# Sequence changes at the interface of a minibinder for RteC

The target was the RteC protein from Bacteroides, of which the sequence used may be a single domain. The binder was a minibinder of 65 residues. Nothing here was measured: the structures and the effects on binding all came from computation.

Target sequence: MNNTIIIAQRAYDCTSVSVNNISRACKEIQEFFLHCNNITELCNSMDTPTICNVLSLLLAGNLSLVKDLSLGKRTELEDAFQILLSDILLNAKKCGIMAQRIGEMTARAKK

Starting binder sequence: RARSGFAALLEALLDLEELQEYIEEFRRNGASRRLLRRRRRIRRLARRFQAAERAYEAEQRRRRR

The two are predicted to dock like this:
Amino acid sequence: MNNTIIIAQRAYDCTSVSVNNISRACKEIQEFFLHCNNITELCNSMDTPTICNVLSLLLAGNLSLVKDLSLGKRTELEDAFQILLSDILLNAKKCGIMAQRIGEMTARAKK
Amino acid sequence: RARSGFAALLEALLDLEELQEYIEEFRRNGASRRLLRRRRRIRRLARRFQAAERAYEAEQRRRRR
């Protein structure tokens, strides 16, 4: 639905965040999400620099965007995080479905 | 220790790169010998994702009232 996010008057394409970027971002925030029930709680548990790190990892796979993202308002950063993580969770559902199909098909193979 | 479905789902994302590698190999080569050898691992990962997703969705429905 939404393929672009705006932070500090800059546009970032978020159409397809790579699986590698997702893994790196989740490792960065692992300590925070263990105590959270939803995206809003996760967002509130992190300070602004941490959110900037996570967004840069998701968008670029590294911390190259942190300087520019740090110019954004906290509310802009929170909104972007919610949009991106929501899309990631939806796409993860699709990956889980495909993995289940693969598991079923490999079980039918004899070896 | 019971963790939330949300936390479980995000923990499952840590394995997403491995899962994507299996999906890509299946698309390219079908039920290859490597995938057959790893079939229990693949099913375990898939079940973990599905269980976490169901728990998360159930939690969200309860909280929207």
């Amino acid at each position: 639905m939404n393929n672009t996010i705006i932070i500090a008057q800059r546009a970032y394409d978020c159409t397809s965040v790579s699986v590698n970027n997702i893994s790196r971002a989740c490792k960065e925030i692992q300590e925070f999400f263990l105590h959270c029930n939803n995206i809003t709680e996760l967002c509130n548990s992190m300070d602004t620099p941490t959110i900037c790190n996570v967004l840069s990892l998701l968008l670029a796979g590294n911390l190259s965007l942190v300087k520019d993202l740090s110019l954004g308002k906290r509310t802009e950063l929170e909104d972007a995080f919610q949009i991106l993580l929501s899309d990631i969770l939806l796409n993860a559902k699709k990956c889980g479905i495909m993995a289940q199909r693969i598991g079923e098909m490999t079980a039918r193979a004899k070896k | 220790r019971a963790r939330s479905g949300f936390a479980a789902l995000l923990e499952a994302l840590l394995d997403l790169e491995e899962l994507q590698e299996y999906i890509e190999e299946f698309r390219r080569n079908g039920a290859s010998r490597r995938l057959l050898r790893r079939r229990r691992r693949i099913r375990r990962l898939a079940r973990r994702f599905q269980a976490a997703e169901r728990a998360y969705e159930a939690e969200q429905r309860r909280r929207r009232r």

The site on the target was mostly helical. Its apolar surface ran from Phe33, Leu34, Ile39 and Leu42 past Leu85, Ile88 and Leu89 to Ala92, Cys95, Ala99 and Ile102, with Lys93 as a positive charge beside it. In the starting model, the binder's helix 1 laid Phe6, Leu9, Leu10, Leu13, Leu14, Leu16 and Ile23 along this surface. Helix 2 lay alongside, with Glu57 in a salt bridge to target Lys93.

In each round, one or more changes were made to the parent sequence, meaning the best sequence so far, and the result was ranked against it by predicted binding.

## 1. Arg1 to Lys

The change was Arg1 to Lys, in the loop at the binder's start. It was predicted to rank level with the parent sequence, which was kept. Arg1 had only grazed target Leu34 and His35, and Lys1 held no steady contact. The swap kept the positive charge at a position that seemed to contribute little.

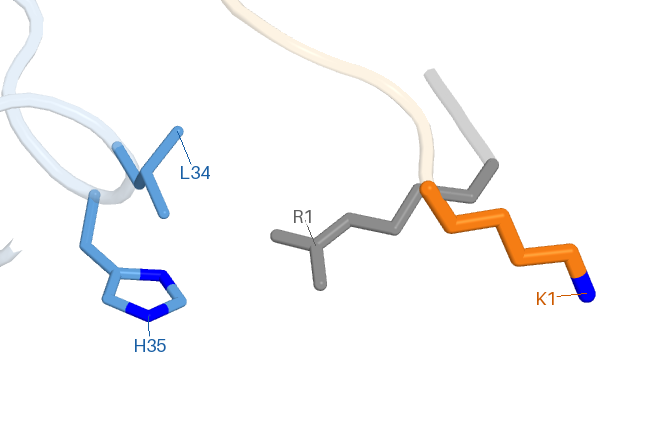
Close-up of Arg1 to Lys near target Leu34 and His35, with the old side chain in gray, the new one in orange and target residues in blue. Throughout, dashed lines are the polar contacts of just the one model drawn; some don't hold up in repeat predictions, and the text doesn't count them.

## 2. Glu17 to Pro

Glu17, in helix 1, was changed to Pro. The variant ranked higher in the prediction and became the new parent sequence. Glu17 had packed on target Val19 and hydrogen-bonded to Asn20; Pro17 gave up that bond and packed on Val19 and Ser23. Nearby, the backbone of binder Leu14 gained a hydrogen bond to Ser23, while Leu10 reached Leu85 and Leu13 reached Leu89. An uncharged side chain probably suited Val19 better than a glutamate did.

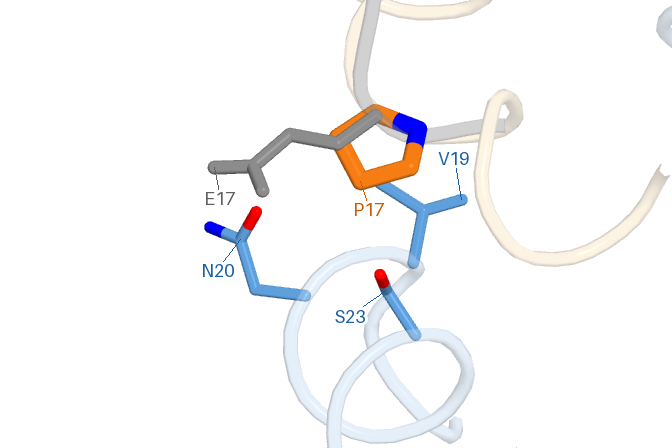
Close-up of Glu17 to Pro near target Val19, Asn20 and Ser23.

## 3. Leu9 to Lys, Leu10 to Glu, Leu14 to Phe

Three helix 1 changes were combined: Leu9 to Lys, Leu10 to Glu and Leu14 to Phe. The predicted rank was far lower, so the parent sequence stood. In it, Leu9 packed on target Leu89, Leu10 on Phe33 and Leu85, and Leu14 on Cys26 and Lys27. The variant's placement was too uncertain for its contacts to be read. Two charges facing an apolar surface are a likely cause, though the share of each change is unknown.

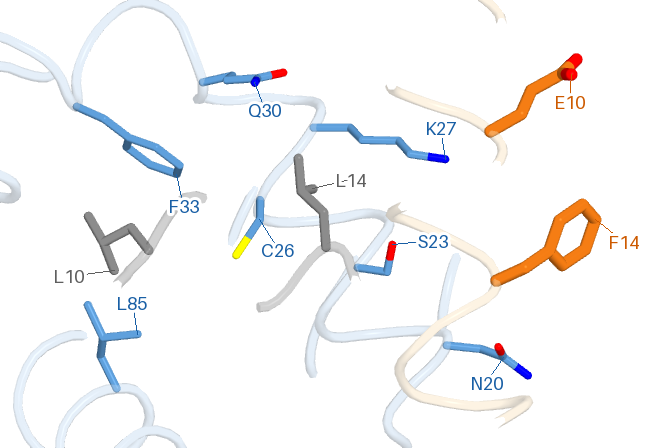
Close-up of Leu10 to Glu and Leu14 to Phe, the variant laid onto the earlier design's pose, near target Ser23, Cys26, Lys27, Phe33 and Leu85.

## 4. Phe6 to Gln, Ala7 to His, Phe26 to Met

This round joined Phe6 to Gln, Ala7 to His and Phe26 to Met, all in helix 1. It ranked far lower by prediction, and the parent sequence was retained. There, Phe6 sat among target Cys36, Asn37, Asn38, Ile39 and Leu42, Ala7 touched Phe33, and Phe26 packed on Ile102 and Met105. Again the model gave no dependable placement for the variant. Polar side chains at positions 6 and 7 may have fitted the apolar parts of this surface poorly, but the changes were not separated.

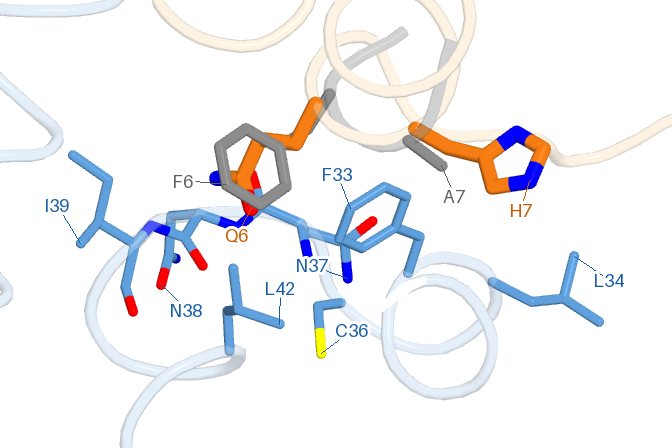
Close-up of Phe6 to Gln and Ala7 to His, the variant laid onto the earlier design's pose, near target Phe33, Leu34, Cys36, Ile39 and Leu42.

## 5. Phe6 to Tyr, Ala7 to Gln, Glu11 to Ala

Helix 1 received Phe6 to Tyr, Ala7 to Gln and Glu11 to Ala. The variant was expected to bind much more weakly, ranking far lower, and was dropped. Tyr6 kept every target contact of Phe6, and the side chain of Gln7 hydrogen-bonded to the backbone of target Leu34 and Cys36. Ala11, however, only brushed Phe33, which Glu11 had packed against. Binder Ser4 lost its hydrogen bond to Cys36, Leu10 lost Leu85 and Leu13 lost Leu89. The new polar bonds apparently did not make up for these losses.

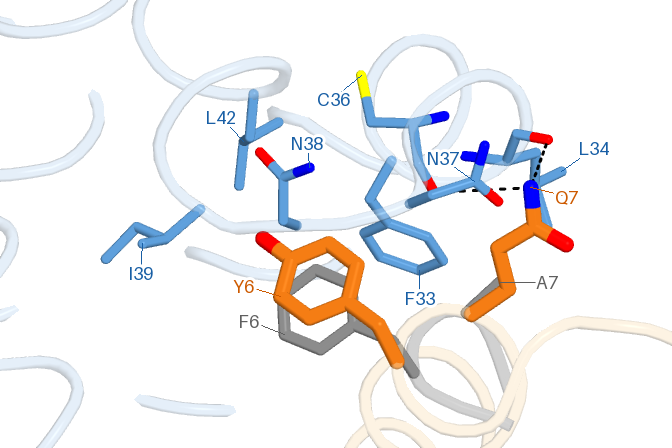
Close-up of Phe6 to Tyr and Ala7 to Gln near target Phe33, Leu34, Cys36, Asn37, Asn38, Ile39 and Leu42.

## 6. Phe6 to Leu, Pro17 to Met, Tyr22 to Thr

The changes were Phe6 to Leu, Pro17 to Met and Tyr22 to Thr, again in helix 1. Together they ranked lower in the prediction, leaving the parent sequence in place. Leu6 kept target Cys36, Asn38 and Leu42 but lost Asn37 and Ile39. Met17 exchanged Ser23 for Ala92, and Thr22 held none of Tyr22's contacts with Ala99 and Ile102. Smaller side chains at positions 6 and 22 probably covered less of the target.

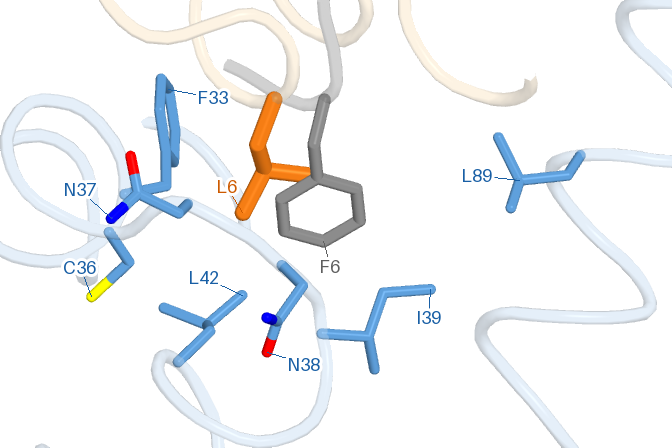
Close-up of Phe6 to Leu near target Phe33, Cys36, Asn37, Asn38, Ile39, Leu42 and Leu89.

## 7. Phe6 to Met, Gln50 to Arg, Glu53 to Lys

Phe6 to Met in helix 1 was combined with Gln50 to Arg and Glu53 to Lys in helix 2. This variant also ranked lower by prediction, and the parent sequence was unchanged. Met6 kept all of Phe6's target contacts, and Arg50 packed on Gln100. Lys53 still lay against target Lys93, where Glu53 had been. Two positive charges side by side would be expected to repel, which may explain part of the drop.

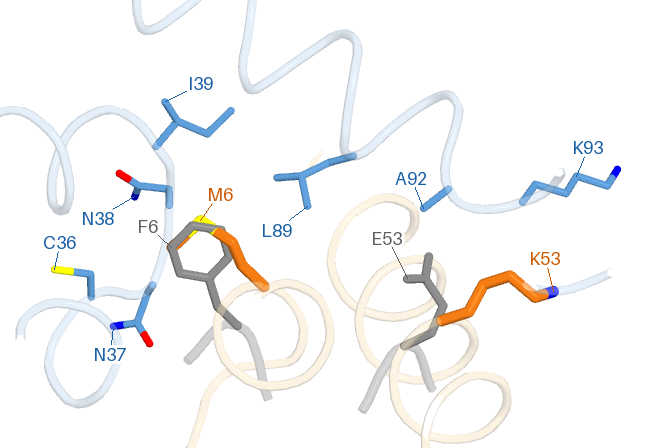
Close-up of Phe6 to Met and Glu53 to Lys near target Cys36, Asn37, Asn38, Ile39, Leu89, Ala92 and Lys93.

## 8. Leu16 to Phe, Ile23 to Gln, Ile42 to Arg

Leu16 to Phe and Ile23 to Gln altered helix 1, while Ile42 to Arg altered helix 2. The predicted rank was far lower, and none of the three was carried forward. Phe16 kept target Val19, Ile22 and Cys95 but lost Ala92. The side chain of Gln23 hydrogen-bonded to the backbone of Cys95 and still packed on Met98 and Ile102, but not on Ala99. Arg42 found no steady partner. Placing a polar side chain at position 23, amid apolar residues, was probably costly.

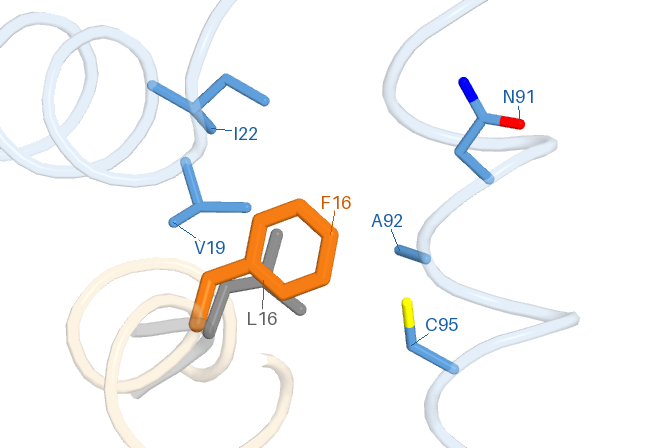
Close-up of Leu16 to Phe near target Val19, Ile22, Asn91, Ala92 and Cys95.

## 9. Leu10 to Met, Leu36 to Arg, Arg43 to Gln

This round brought Leu10 to Met in helix 1, with Leu36 to Arg and Arg43 to Gln in helix 2. The variant ranked higher in the prediction, and all three changes entered the parent sequence. Met10 packed on target Phe33 and Leu85 as Leu10 had, Arg36 stayed on Thr106, and Gln43 stayed on Gly103. Binder Ala7 moved from Phe33 to Leu34. These nearly unchanged contacts do not explain the gain.

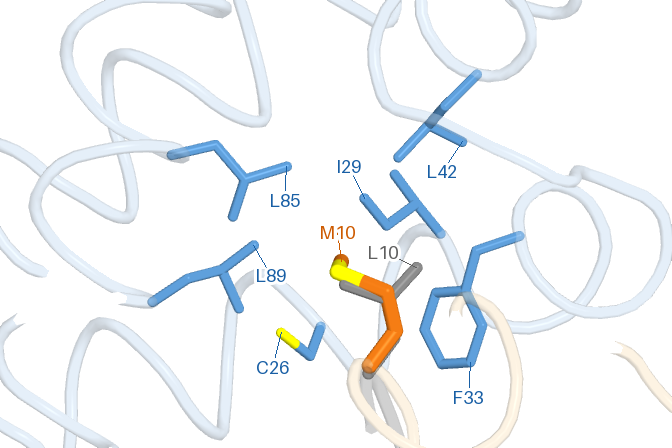
Close-up of Leu10 to Met near target Cys26, Ile29, Phe33, Leu42, Leu85 and Leu89.

## 10. Phe6 to Tyr, Leu13 to Ser, Gln43 to Arg

Phe6 to Tyr and Leu13 to Ser in helix 1 were joined by Gln43 to Arg in helix 2. The result was a far lower predicted rank, so the parent sequence remained. Tyr6 left target Cys36, Asn37, Asn38 and Leu42, keeping Ile39 and turning to Leu85 and Leu89. Leu13 had packed on Ile22, Cys26, Ile88 and Leu89, whereas Ser13 touched its surroundings only lightly. A small polar side chain probably left that apolar patch poorly filled.

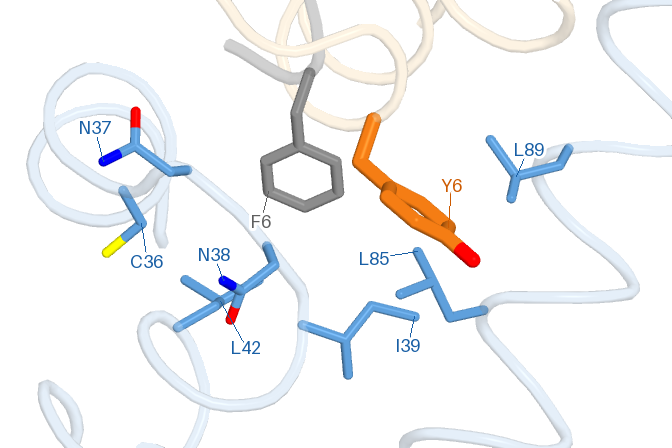
Close-up of Phe6 to Tyr near target Cys36, Asn37, Asn38, Ile39, Leu42, Leu85 and Leu89.

## 11. Met10 to Glu, Gln20 to Gly

Two helix 1 changes were paired, Met10 to Glu and Gln20 to Gly. The pair ranked lower by prediction and was not adopted. Glu10 kept target Phe33, gained Cys26 and Gln30, and lost Leu85. Gly20, having no side chain, lost Gln20's packing on Val19. Binder Leu13 also came away from Ile22 and Leu89. A negative charge near Phe33 and Leu85 was probably unfavorable.

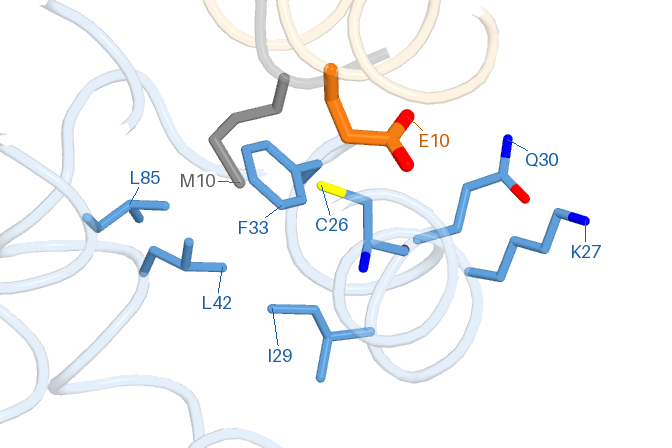
Close-up of Met10 to Glu near target Cys26, Lys27, Ile29, Gln30, Phe33, Leu42 and Leu85.

## 12. Leu16 to Trp, Phe49 to Leu

Leu16 to Trp, in helix 1, was made with Phe49 to Leu, in helix 2. The variant was predicted to rank higher, and both changes joined the parent sequence. Trp16 kept target Val19, Ile22, Ala92 and Cys95 and added Ile88 and Asn91. Leu49 kept Ala92 and added Gly96. Binder Leu13 lost Ile88 and Leu89. The large aromatic side chain of Trp16 may have helped by covering more apolar surface, though the two changes were not tested apart.

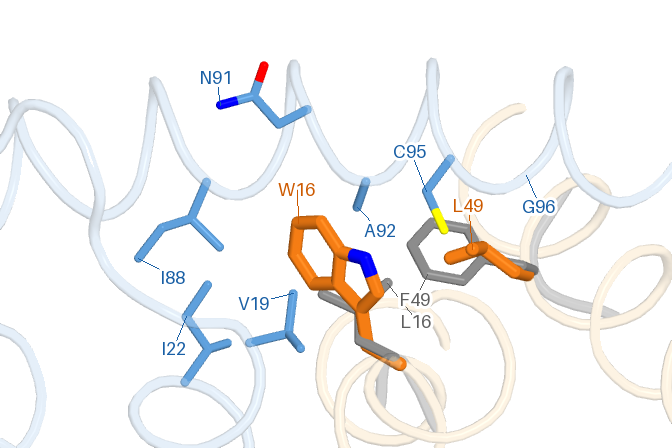
Close-up of Leu16 to Trp and Phe49 to Leu near target Val19, Ile22, Ile88, Asn91, Ala92, Cys95 and Gly96.

## 13. Arg39 to Gln

Arg39, in helix 2, was changed alone to Gln. The prediction placed it level with the parent sequence, which carried on as before. Both side chains packed on target Gly103, Thr106 and Ala107. The positive charge was seemingly not needed here.

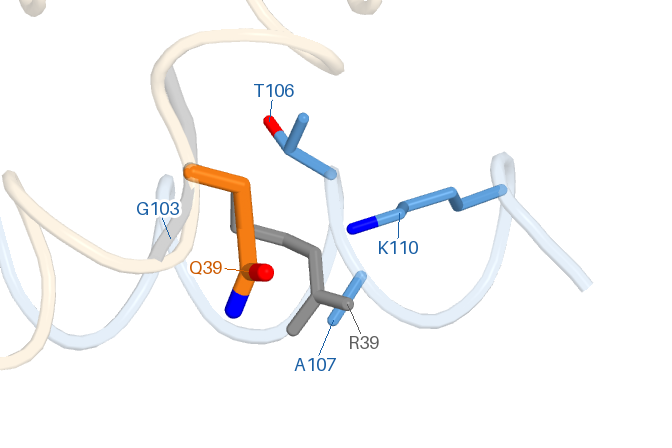
Close-up of Arg39 to Gln near target Gly103, Thr106, Ala107 and Lys110.

## 14. Ile23 to Met, Gln50 to Asn

Ile23 to Met in helix 1 was paired with Gln50 to Asn in helix 2. Predicted binding was about equal, and the parent sequence was kept. Met23 retained target Met98, Ala99 and Ile102. The side chain of Asn50 hydrogen-bonded to Gln100 and to the backbone of Gly96, but binder Glu53 lost its salt bridge with Lys93. These gains and losses may have offset each other.

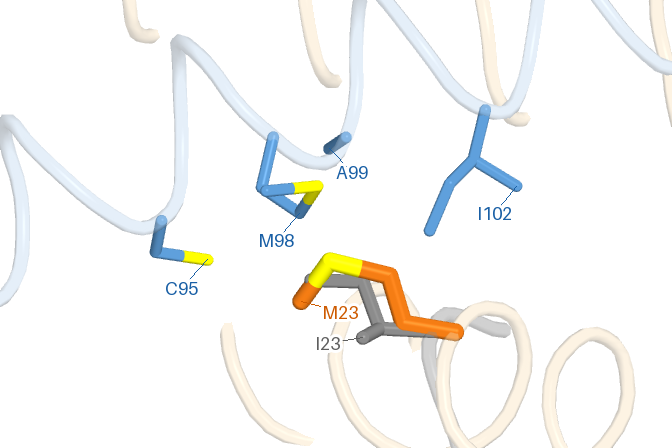
Close-up of Ile23 to Met near target Cys95, Met98, Ala99 and Ile102.

## 15. Ala31 to Ile, Gln50 to Leu

Ala31 to Ile, in the loop between the helices, was combined with Gln50 to Leu in helix 2. The variant ranked higher in the prediction, and both changes were carried forward. Ile31 kept target Thr106 and added Met105 and Ala109; Leu50 kept Gly96 and Gln100 and added Ile97. Larger or more apolar side chains probably suited these places, though either change could have supplied the gain.

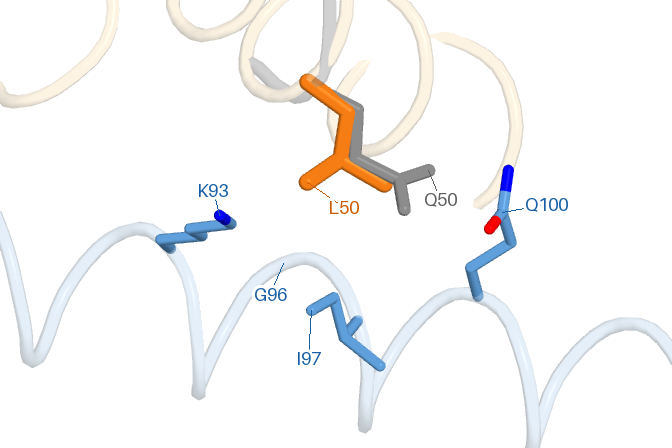
Close-up of Gln50 to Leu near target Lys93, Gly96, Ile97 and Gln100.

## 16. Trp16 to Leu, Phe26 to Tyr, Ala55 to Arg

Trp16 to Leu and Phe26 to Tyr in helix 1 were made with Ala55 to Arg in helix 2. The variant ranked about the same by prediction, and the parent sequence was left unaltered. Leu16 lost target Ile88 and Asn91, Tyr26 kept Ile102 and Met105, and position 55 had no steady contact either way. Binder Leu13 regained Leu89, which may have partly balanced the loss at position 16.

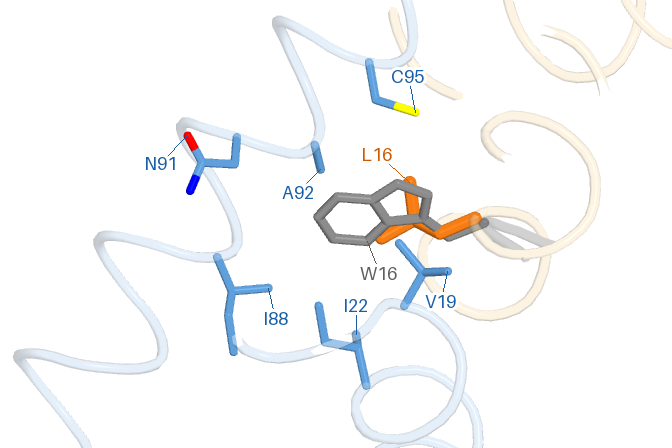
Close-up of Trp16 to Leu near target Val19, Ile22, Ile88, Asn91, Ala92 and Cys95.

## The final sequence

The best sequence was the parent left by round 15, predicted to rank far higher than the starting one. It carried Met10, Trp16, Pro17, Ile31, Arg36, Gln43, Leu49 and Leu50.

Final binder sequence: RARSGFAALMEALLDWPELQEYIEEFRRNGISRRLRRRRRRIQRLARRLLAAERAYEAEQRRRRR

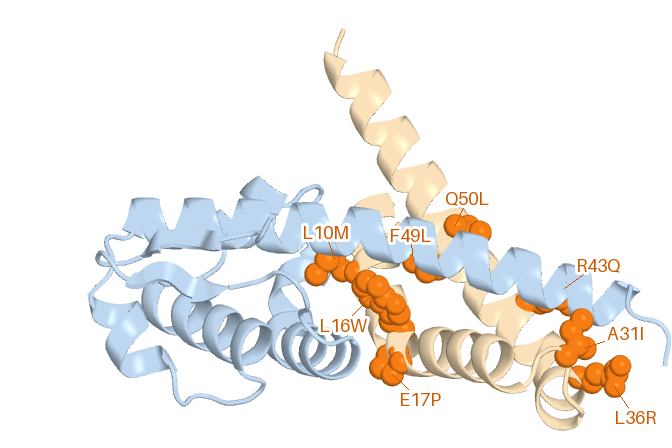
The whole final complex, with the target in pale blue, the binder in pale orange and the side chains that differ from the start as orange spheres.

## What this target wants from a binder

The predictions favored an apolar face on helix 1. Phe6 was the safest choice at its position: Gln, Tyr, Leu and Met all appeared in lower-ranked variants, though always with other changes. Position 10 favored Leu or Met over Glu, and Leu13 looked better kept than cut to Ser. Position 16 called for a sizeable apolar side chain; Trp touched the most target surface, but its advantage over Leu was not established. At position 23, Ile and Met fared better than Gln.

Pro17 had the clearest support, since Glu17 to Pro was tested alone. Ile31 and Leu50 were favored as a pair, extending contact to Met105, Ala109 and Ile97. Near target Lys93, acidic Glu53 and Glu57 made sense, and a lysine at position 53 was best avoided. Positions 1 and 39 tolerated the single changes tried. Above all, the predictions advised against charged or polar side chains facing the apolar surface between Phe33 and Ile102, even where they could form a new hydrogen bond.